# Mutating a minibinder against cyclic pyranopterin monophosphate synthase

A lysine, salt-bridged to aspartates of the starting binder, stood out in this site on cyclic pyranopterin monophosphate synthase. It belonged to a helical stretch presenting isoleucines and glutamines, flanked by loops and a strand. The binder was a helical protein of 93 residues.

Target sequence: MSNFTHINKDNNPKMVDVSDKKTTKRTATAKATLFLGKEILSHFTNDELITKKGPVFQTAIIAGIQGVKKTSELIPMCHPLLINGVDVDIKIADSETIEVFCKVTIEGKTGVEMEALTGVNITCLTIYDMCKSISQEIVIKEVRLLEKTGGKSDIKNG

Starting binder: SGLMDKLYPGMKLFRDALQAGDEDLMRAVSRFIRITVQHLDEDEARELRRILEDAGVDPDELERIVREGSLREMLEFNERNAVAIYEEMARRR

Predicted starting complex, target first:
Amino acid sequence: MSNFTHINKDNNPKMVDVSDKKTTKRTATAKATLFLGKEILSHFTNDELITKKGPVFQTAIIAGIQGVKKTSELIPMCHPLLINGVDVDIKIADSETIEVFCKVTIEGKTGVEMEALTGVNITCLTIYDMCKSISQEIVIKEVRLLEKTGGKSDIKNG
Amino acid sequence: SGLMDKLYPGMKLFRDALQAGDEDLMRAVSRFIRITVQHLDEDEARELRRILEDAGVDPDELERIVREGSLREMLEFNERNAVAIYEEMARRR
């Protein structure tokens, strides 16, 4: 930071003009880890958890996609974006734990990391809601950004 | 009612996603519909067959797609038929 300056030629703060940012393909991928326990995961069959409320994972994926598209309604500093590239995936990590991934793709001038993070959180909350009658020990353990591409700086965290 | 609680929300969501041109939701809801149909009991499956017939939709085509078809086939089936199926289910609610 010692060499950083925003002062223009007249010793006034330099305004950063972002109106010239190019529309690019931008992506972000977030991951969450969810502890469900063995009792809940014993209901797993044919790539899904089926309960009286219906298919847990497929319901949660729908909720996650909707959450991504409604991020600006929930996160005040996020601007509305038209998002048509959302992929939510759920993997069984072991006998007690699942992993949730949300990748968001946009053609735009802003990153979509908050949208990806919202997607995994809403997916986890929906799984929590649908499974809570089976076990009271559900824990959302970790939510993190894995990757961000197409902006000024790409990020890869795993 | 088992079948209606399990499937009607998915049919409504697909109709809405189709009207909005929301391909991400159309694919996700098609996966939801497929796995829901795969797990219907015998009474629910018979009820669905009657609904499909009354809607003018081929129940044998859906059964094949659910048993052995691709997600693309399920999506295309829903694109052709989901509005008619939804409307027939809505009449019965």

All structures here were computed, and every outcome is a prediction from a modelled interface, not a measurement.

At the start, the binder's second helix ran across the site, from Asp24 beside target Lys69 to His39 against target Ile50.

## Trial 1: F32Y and H39N

Both mutations fell in the second helix, where Phe32 lay against target Pro55, Gln58, Thr59 and Ile62, and His39 against Ile50. The modelled interaction got stronger, and both were carried forward. Tyr32 and Asn39 kept the same partners, while binder Lys6 gained contact with target Gly54. Tyrosine's hydroxyl-bearing ring may have suited this partly polar patch, but neither mutation was tested alone.

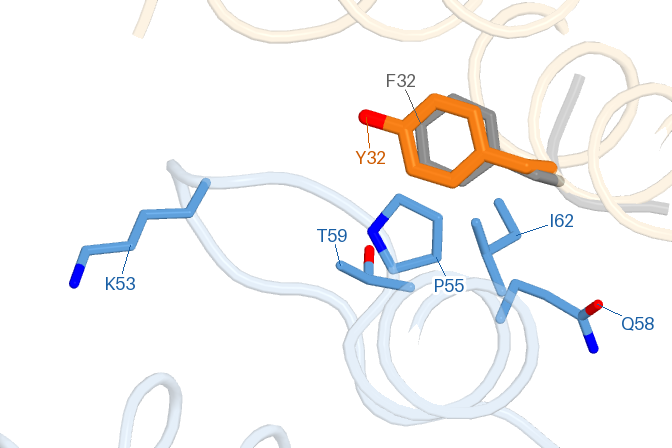
F32Y near target Pro55, Gln58, Thr59 and Ile62, with the old side chain gray, the new one orange and target residues blue. In every panel, a dashed line is a polar contact in that particular model; only those that persist from model to model count as bonds in the text.

## Trial 2: Y32V and N39F

Valine replaced Tyr32, which covered the target patch from Pro55 to Ile62, and phenylalanine replaced Asn39 beside target Ile50. The calculation strongly disfavored the pair, which was dropped. No reliable binding arrangement emerged. Valine may have been too short to span the ring's footprint, though Phe39 could also have interfered.

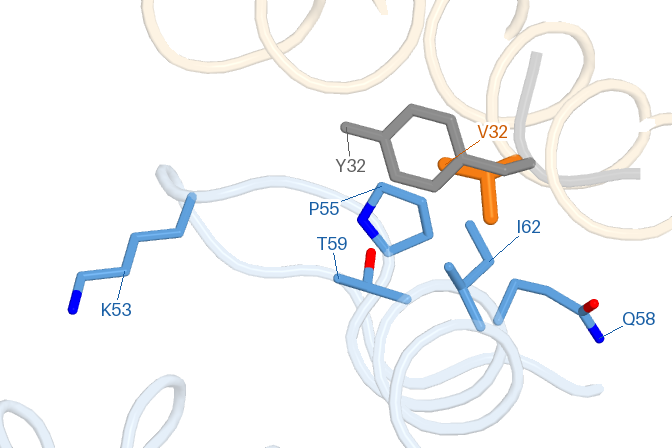
Y32V beside target Pro55, Gln58, Thr59 and Ile62.

## Trial 3: L13M and V66A

Leu13, in the first helix, grazed target Ile62 and Gln66, while binder Val66, in the fourth, had no lasting target contact. The variant outperformed the best design so far in silico and replaced it. Met13 settled against target Ile62, perhaps helped by its flexible chain. Ala66 stayed off the interface, although an indirect contribution remained possible.

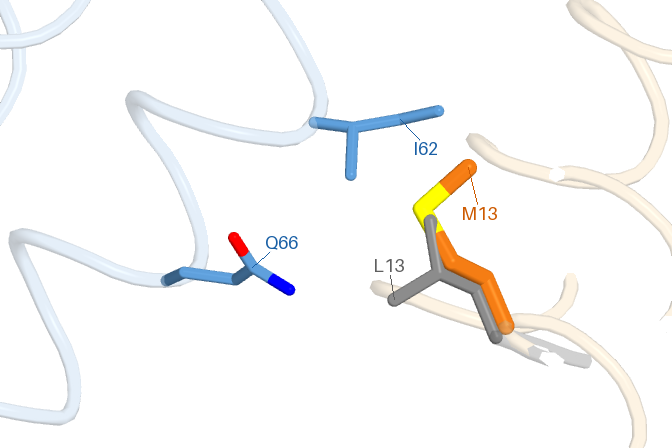
L13M with target Ile62 and Gln66.

## Trial 4: G2Q and N39M

Gly2, early in the first helix, brushed target Lys52, and Asn39 rested on target Ile50. With these mutations the design was expected to be a weaker binder, so neither was kept. Gln2 found no steady partner, and Met39 still met Ile50. Binder Lys6 lost target Lys52 and binder Tyr32 lost target Thr59, suggesting a shift in fit.

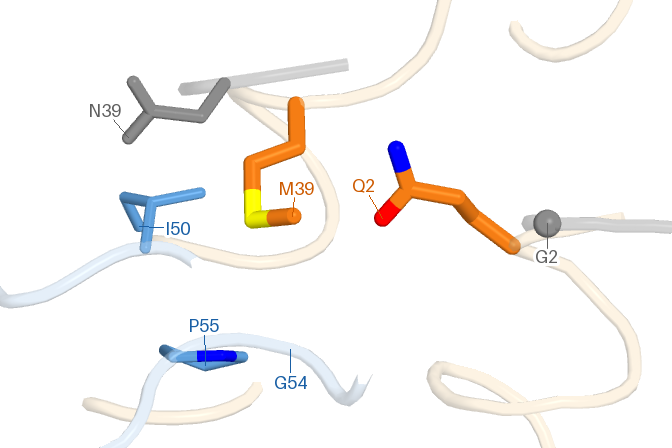
N39M and G2Q, with target Ile50, Gly54 and Pro55.

## Trial 5: K6Y and R31N

Lys6, in the first helix, lay along the target loop from Lys52 to Gly54; Arg31, in the second, only just reached target Gln58. The modelled interaction got weaker, and the pair was discarded. Tyr6 hydrogen-bonded to the Lys52 backbone and Asn31 to Gln58, but binder Ile35 lost target Pro55. Exposed hydrogen bonds compete with water and may not have repaid the lost packing.

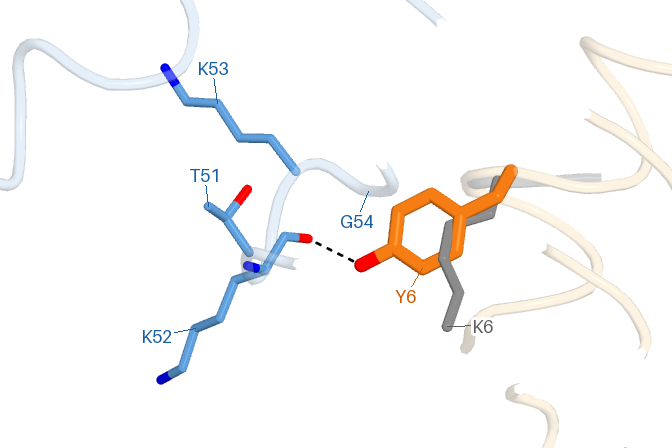
K6Y beside target Lys52, Lys53 and Gly54.

## Trial 6: D5Q, A28Y, V29Y and N39W

Asp5, in the first helix, skimmed target Lys52 and Lys53. In the second, Ala28 lightly touched target Gln58, Ile61, Ile62 and Ile65, while Val29 met target Ile62 and Asn39 met target Ile50. This set underperformed badly in silico and was dropped. The binder could not be placed with confidence, plausibly because the added rings crowded the contact face.

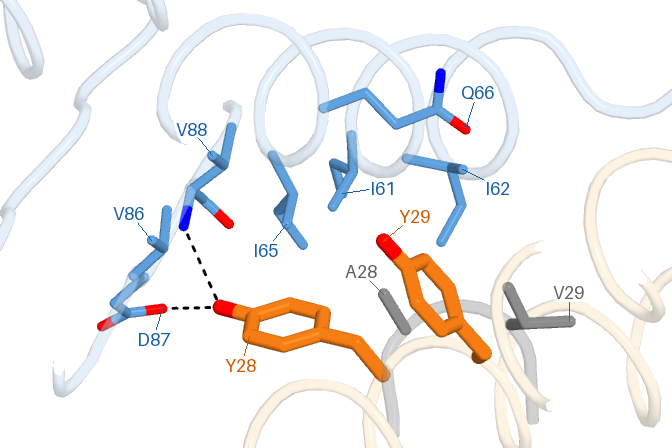
A28Y and V29Y near target Ile61, Ile62, Ile65 and Val86.

## Trial 7: G10M, M13L, Q19R and D22E

In the first helix, Gly10 and Gln19 lacked steady partners and Met13 touched target Ile62. Loop residue Asp22 formed a salt bridge with target Lys69. The calculation favored the combination, which became the best design so far.

Met10 now reached Ile62, the restored Leu13 met target Gln66, and Arg19 remained unengaged. Glu22 touched Lys69 without the salt bridge. Target Gln58 gained packing from binder Arg31 and a hydrogen bond with the binder's Ala28 backbone, though binder Lys6 and Asp24 lost some packing. Methionine's nonpolar reach was a plausible benefit, but the credit could not be divided.

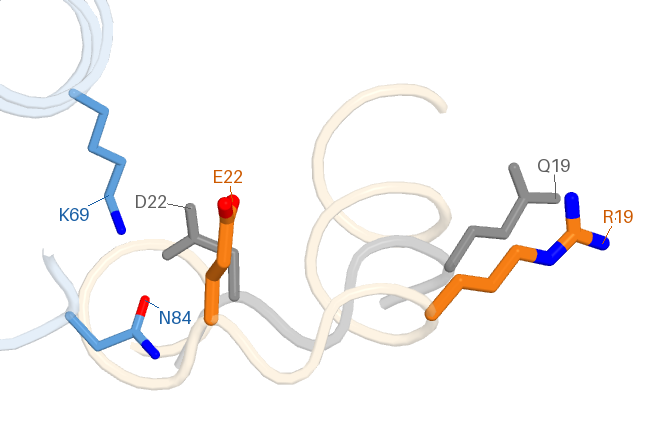
D22E and Q19R, with target Lys69 and Asn84.

## Trial 8: L13D, E22K, L25I and R31D

Leu13 touched target Gln66, Glu22 target Lys69, Leu25 target Ile65 and Gln66, and Arg31 target Gln58. The variant was expected to be a far weaker binder and was set aside. Its bound position was uncertain. Lys22 may have repelled Lys69, and the aspartates put short, charged groups where longer chains had packed.

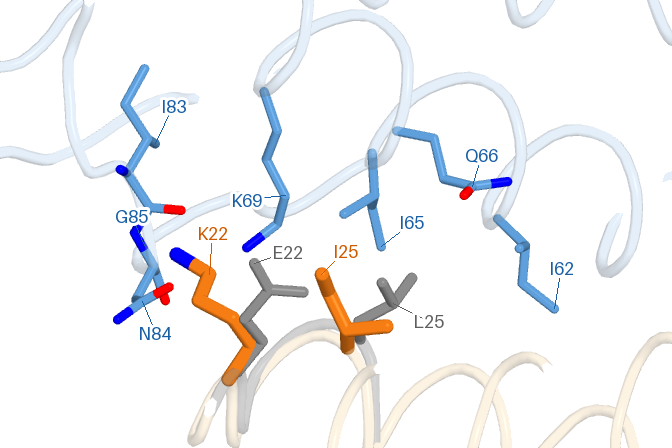
L25I and E22K overlaid on the earlier design's pose, near target Ile65, Gln66 and Lys69.

## Trial 9: G21S and Y32E

Loop residue Gly21 grazed target Asn84, and Tyr32 covered target Pro55, Gln58, Thr59 and Ile62. The modelled interaction became much weaker, and both mutations were dropped. Ser21 still only grazed Asn84. Glu32 hydrogen-bonded to Thr59 but lost Gln58, and binder Met10 lost Ile62. The new bonds probably could not offset trading a ring for a charge.

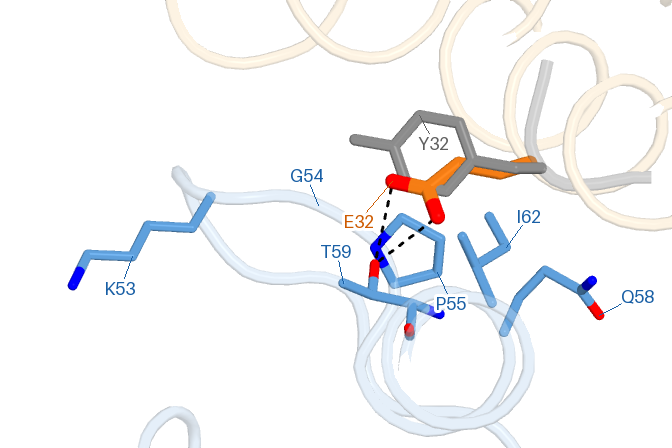
Y32E among target Pro55, Gln58, Thr59 and Ile62.

## Trial 10: E22W, L25F, V29F and R31F

Aromatics replaced Glu22 at target Lys69, Leu25 at target Ile65 and Gln66, Val29 at target Ile62, and Arg31 at target Gln58. Heavily disfavored by the calculation, they were not kept. Trp22 and Phe29 retained their partners, but Phe25 traded Gln66 for Ile62, Phe31 scarcely reached Gln58, and binder Ala28 lost its hydrogen bond. The bulk may have prevented close seating.

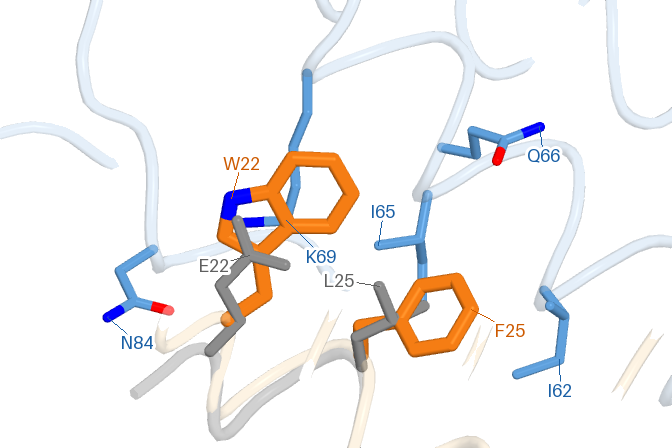
L25F and E22W near target Ile62, Ile65, Gln66 and Lys69.

## Trial 11: E22Q and D24L

Glu22 touched target Lys69. Asp24 salt-bridged that lysine, contacted target Asn84 and hydrogen-bonded to the target Val86 backbone. Predicted binding weakened sharply, so the acids stayed. Gln22 had no steady partner, and Leu24 lay against target Gly85 and Val86 without the polar bonds. Binder Ala28 and Arg31 also lost target Gln58. Leaving Lys69 without an acidic partner was a likely cause.

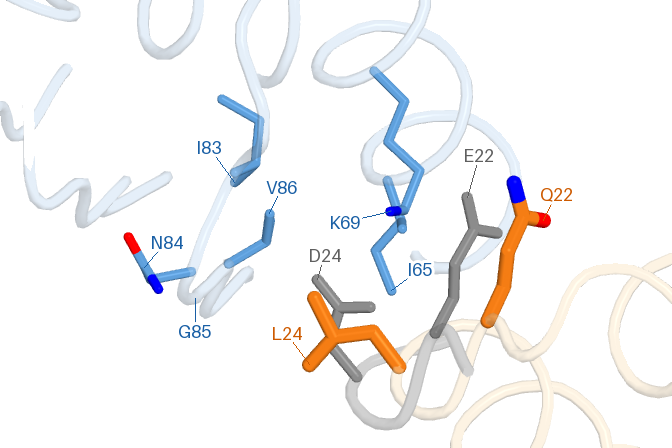
D24L and E22Q with target Lys69, Asn84, Gly85 and Val86.

## Trial 12: M10G and E22D

Met10, against target Ile62, and Glu22, against target Lys69, reverted to their starting identities. The variant underperformed in silico and was discarded. Asp22 regained its salt bridge and binder Lys6 regained target Lys52, but Gly10 had no steady contact, and binder Ala28 and Arg31 lost target Gln58. The missing packing seemed to outweigh the recovered bridge.

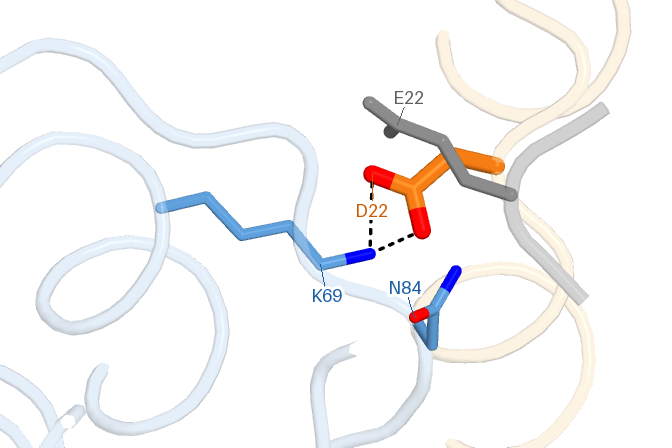
E22D beside target Lys69 and Asn84.

## Trial 13: M10F and Y32T

Met10 and Tyr32 both touched target Ile62, with the tyrosine extending over Pro55, Gln58 and Thr59. A much weaker binder was predicted, and neither mutation survived. Phe10 kept Ile62, but Thr32 lost Pro55 and Thr59. Binder Lys6 lost target Lys53, and Ala28 its hydrogen bond. Threonine was probably too small for the patch.

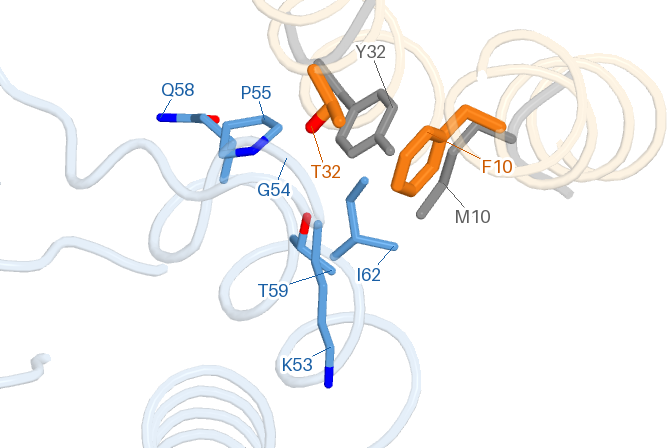
Y32T and M10F near target Pro55, Gln58, Thr59 and Ile62.

## Trial 14: G2N and E22D

Gly2 now had no stable partner, while Glu22 rested on target Lys69. The modelled interaction was essentially unchanged, and the best design so far stood. Asn2 hydrogen-bonded to the target Lys52 backbone and Asp22 salt-bridged Lys69, perhaps offset by binder Asp24 losing target Asn84 and binder Tyr32 losing target Gln58. This suggested that M10G explained trial 12, unless Asn2 masked a cost here.

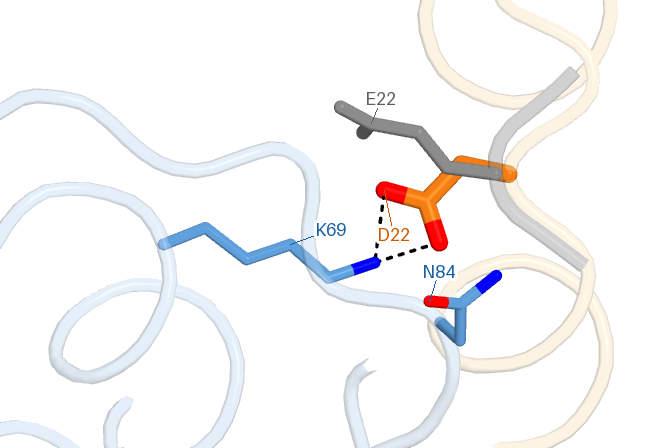
E22D with target Lys69 and Asn84.

## Trial 15: E22D and Y32L

Glu22, at target Lys69, was shortened again, and leucine replaced Tyr32 over the target's Pro55 to Ile62 patch. The calculation disfavored this pair by a wide margin, and it was dropped. No dependable complex emerged. Since E22D had been tolerated in trial 14, losing the ring was the likelier cause.

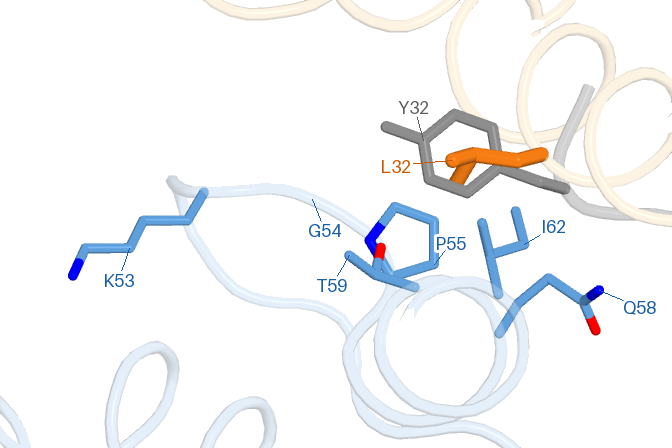
Y32L beside target Pro55, Gln58, Thr59 and Ile62.

## The final design

The overall best came from trial 7 and carried G10M, Q19R, D22E, F32Y, H39N and V66A. It had a confidently modelled interface and was expected to be a far stronger binder than the starting design.

Final binder: SGLMDKLYPMMKLFRDALRAGEEDLMRAVSRYIRITVQNLDEDEARELRRILEDAGVDPDELERIAREGSLREMLEFNERNAVAIYEEMARRR

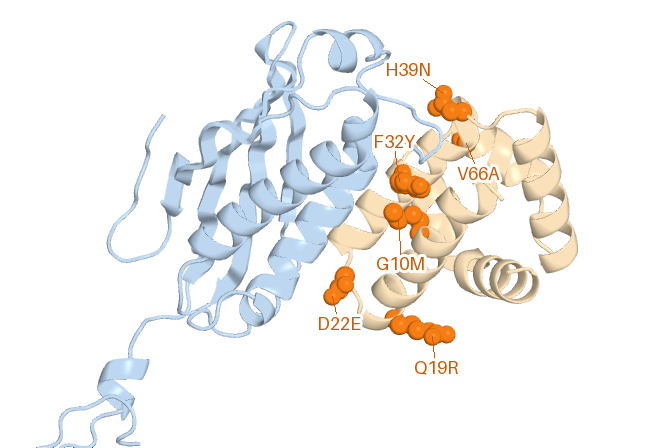
The final complex, with the target pale blue, the binder pale orange and side chains that differ from the start as orange spheres.

## What this target wants from a binder

Because mutations always came in groups, these preferences are inferences. The predictions favored an aromatic ring at binder position 32, with tyrosine spanning target Pro55, Gln58, Thr59 and Ile62. They also favored Asp24, linking target Lys69 to the Val86 backbone, with either acid at binder position 22. Moderately sized nonpolar residues (Met10, Leu13, Leu25 and Val29) covered target Ile62, Ile65 and Gln66. Small Ala28, long Arg31 and nonpolar Ile35 met target Gln58, and compact, polar Asn39 sat by target Ile50.

The predictions disfavored variants that removed the ring at position 32, stripped the acids facing target Lys69, put larger hydrophobic residues at position 39, crowded the second helix with aromatics, or gained hydrogen bonds while losing nonpolar packing on target Pro55 or Ile62.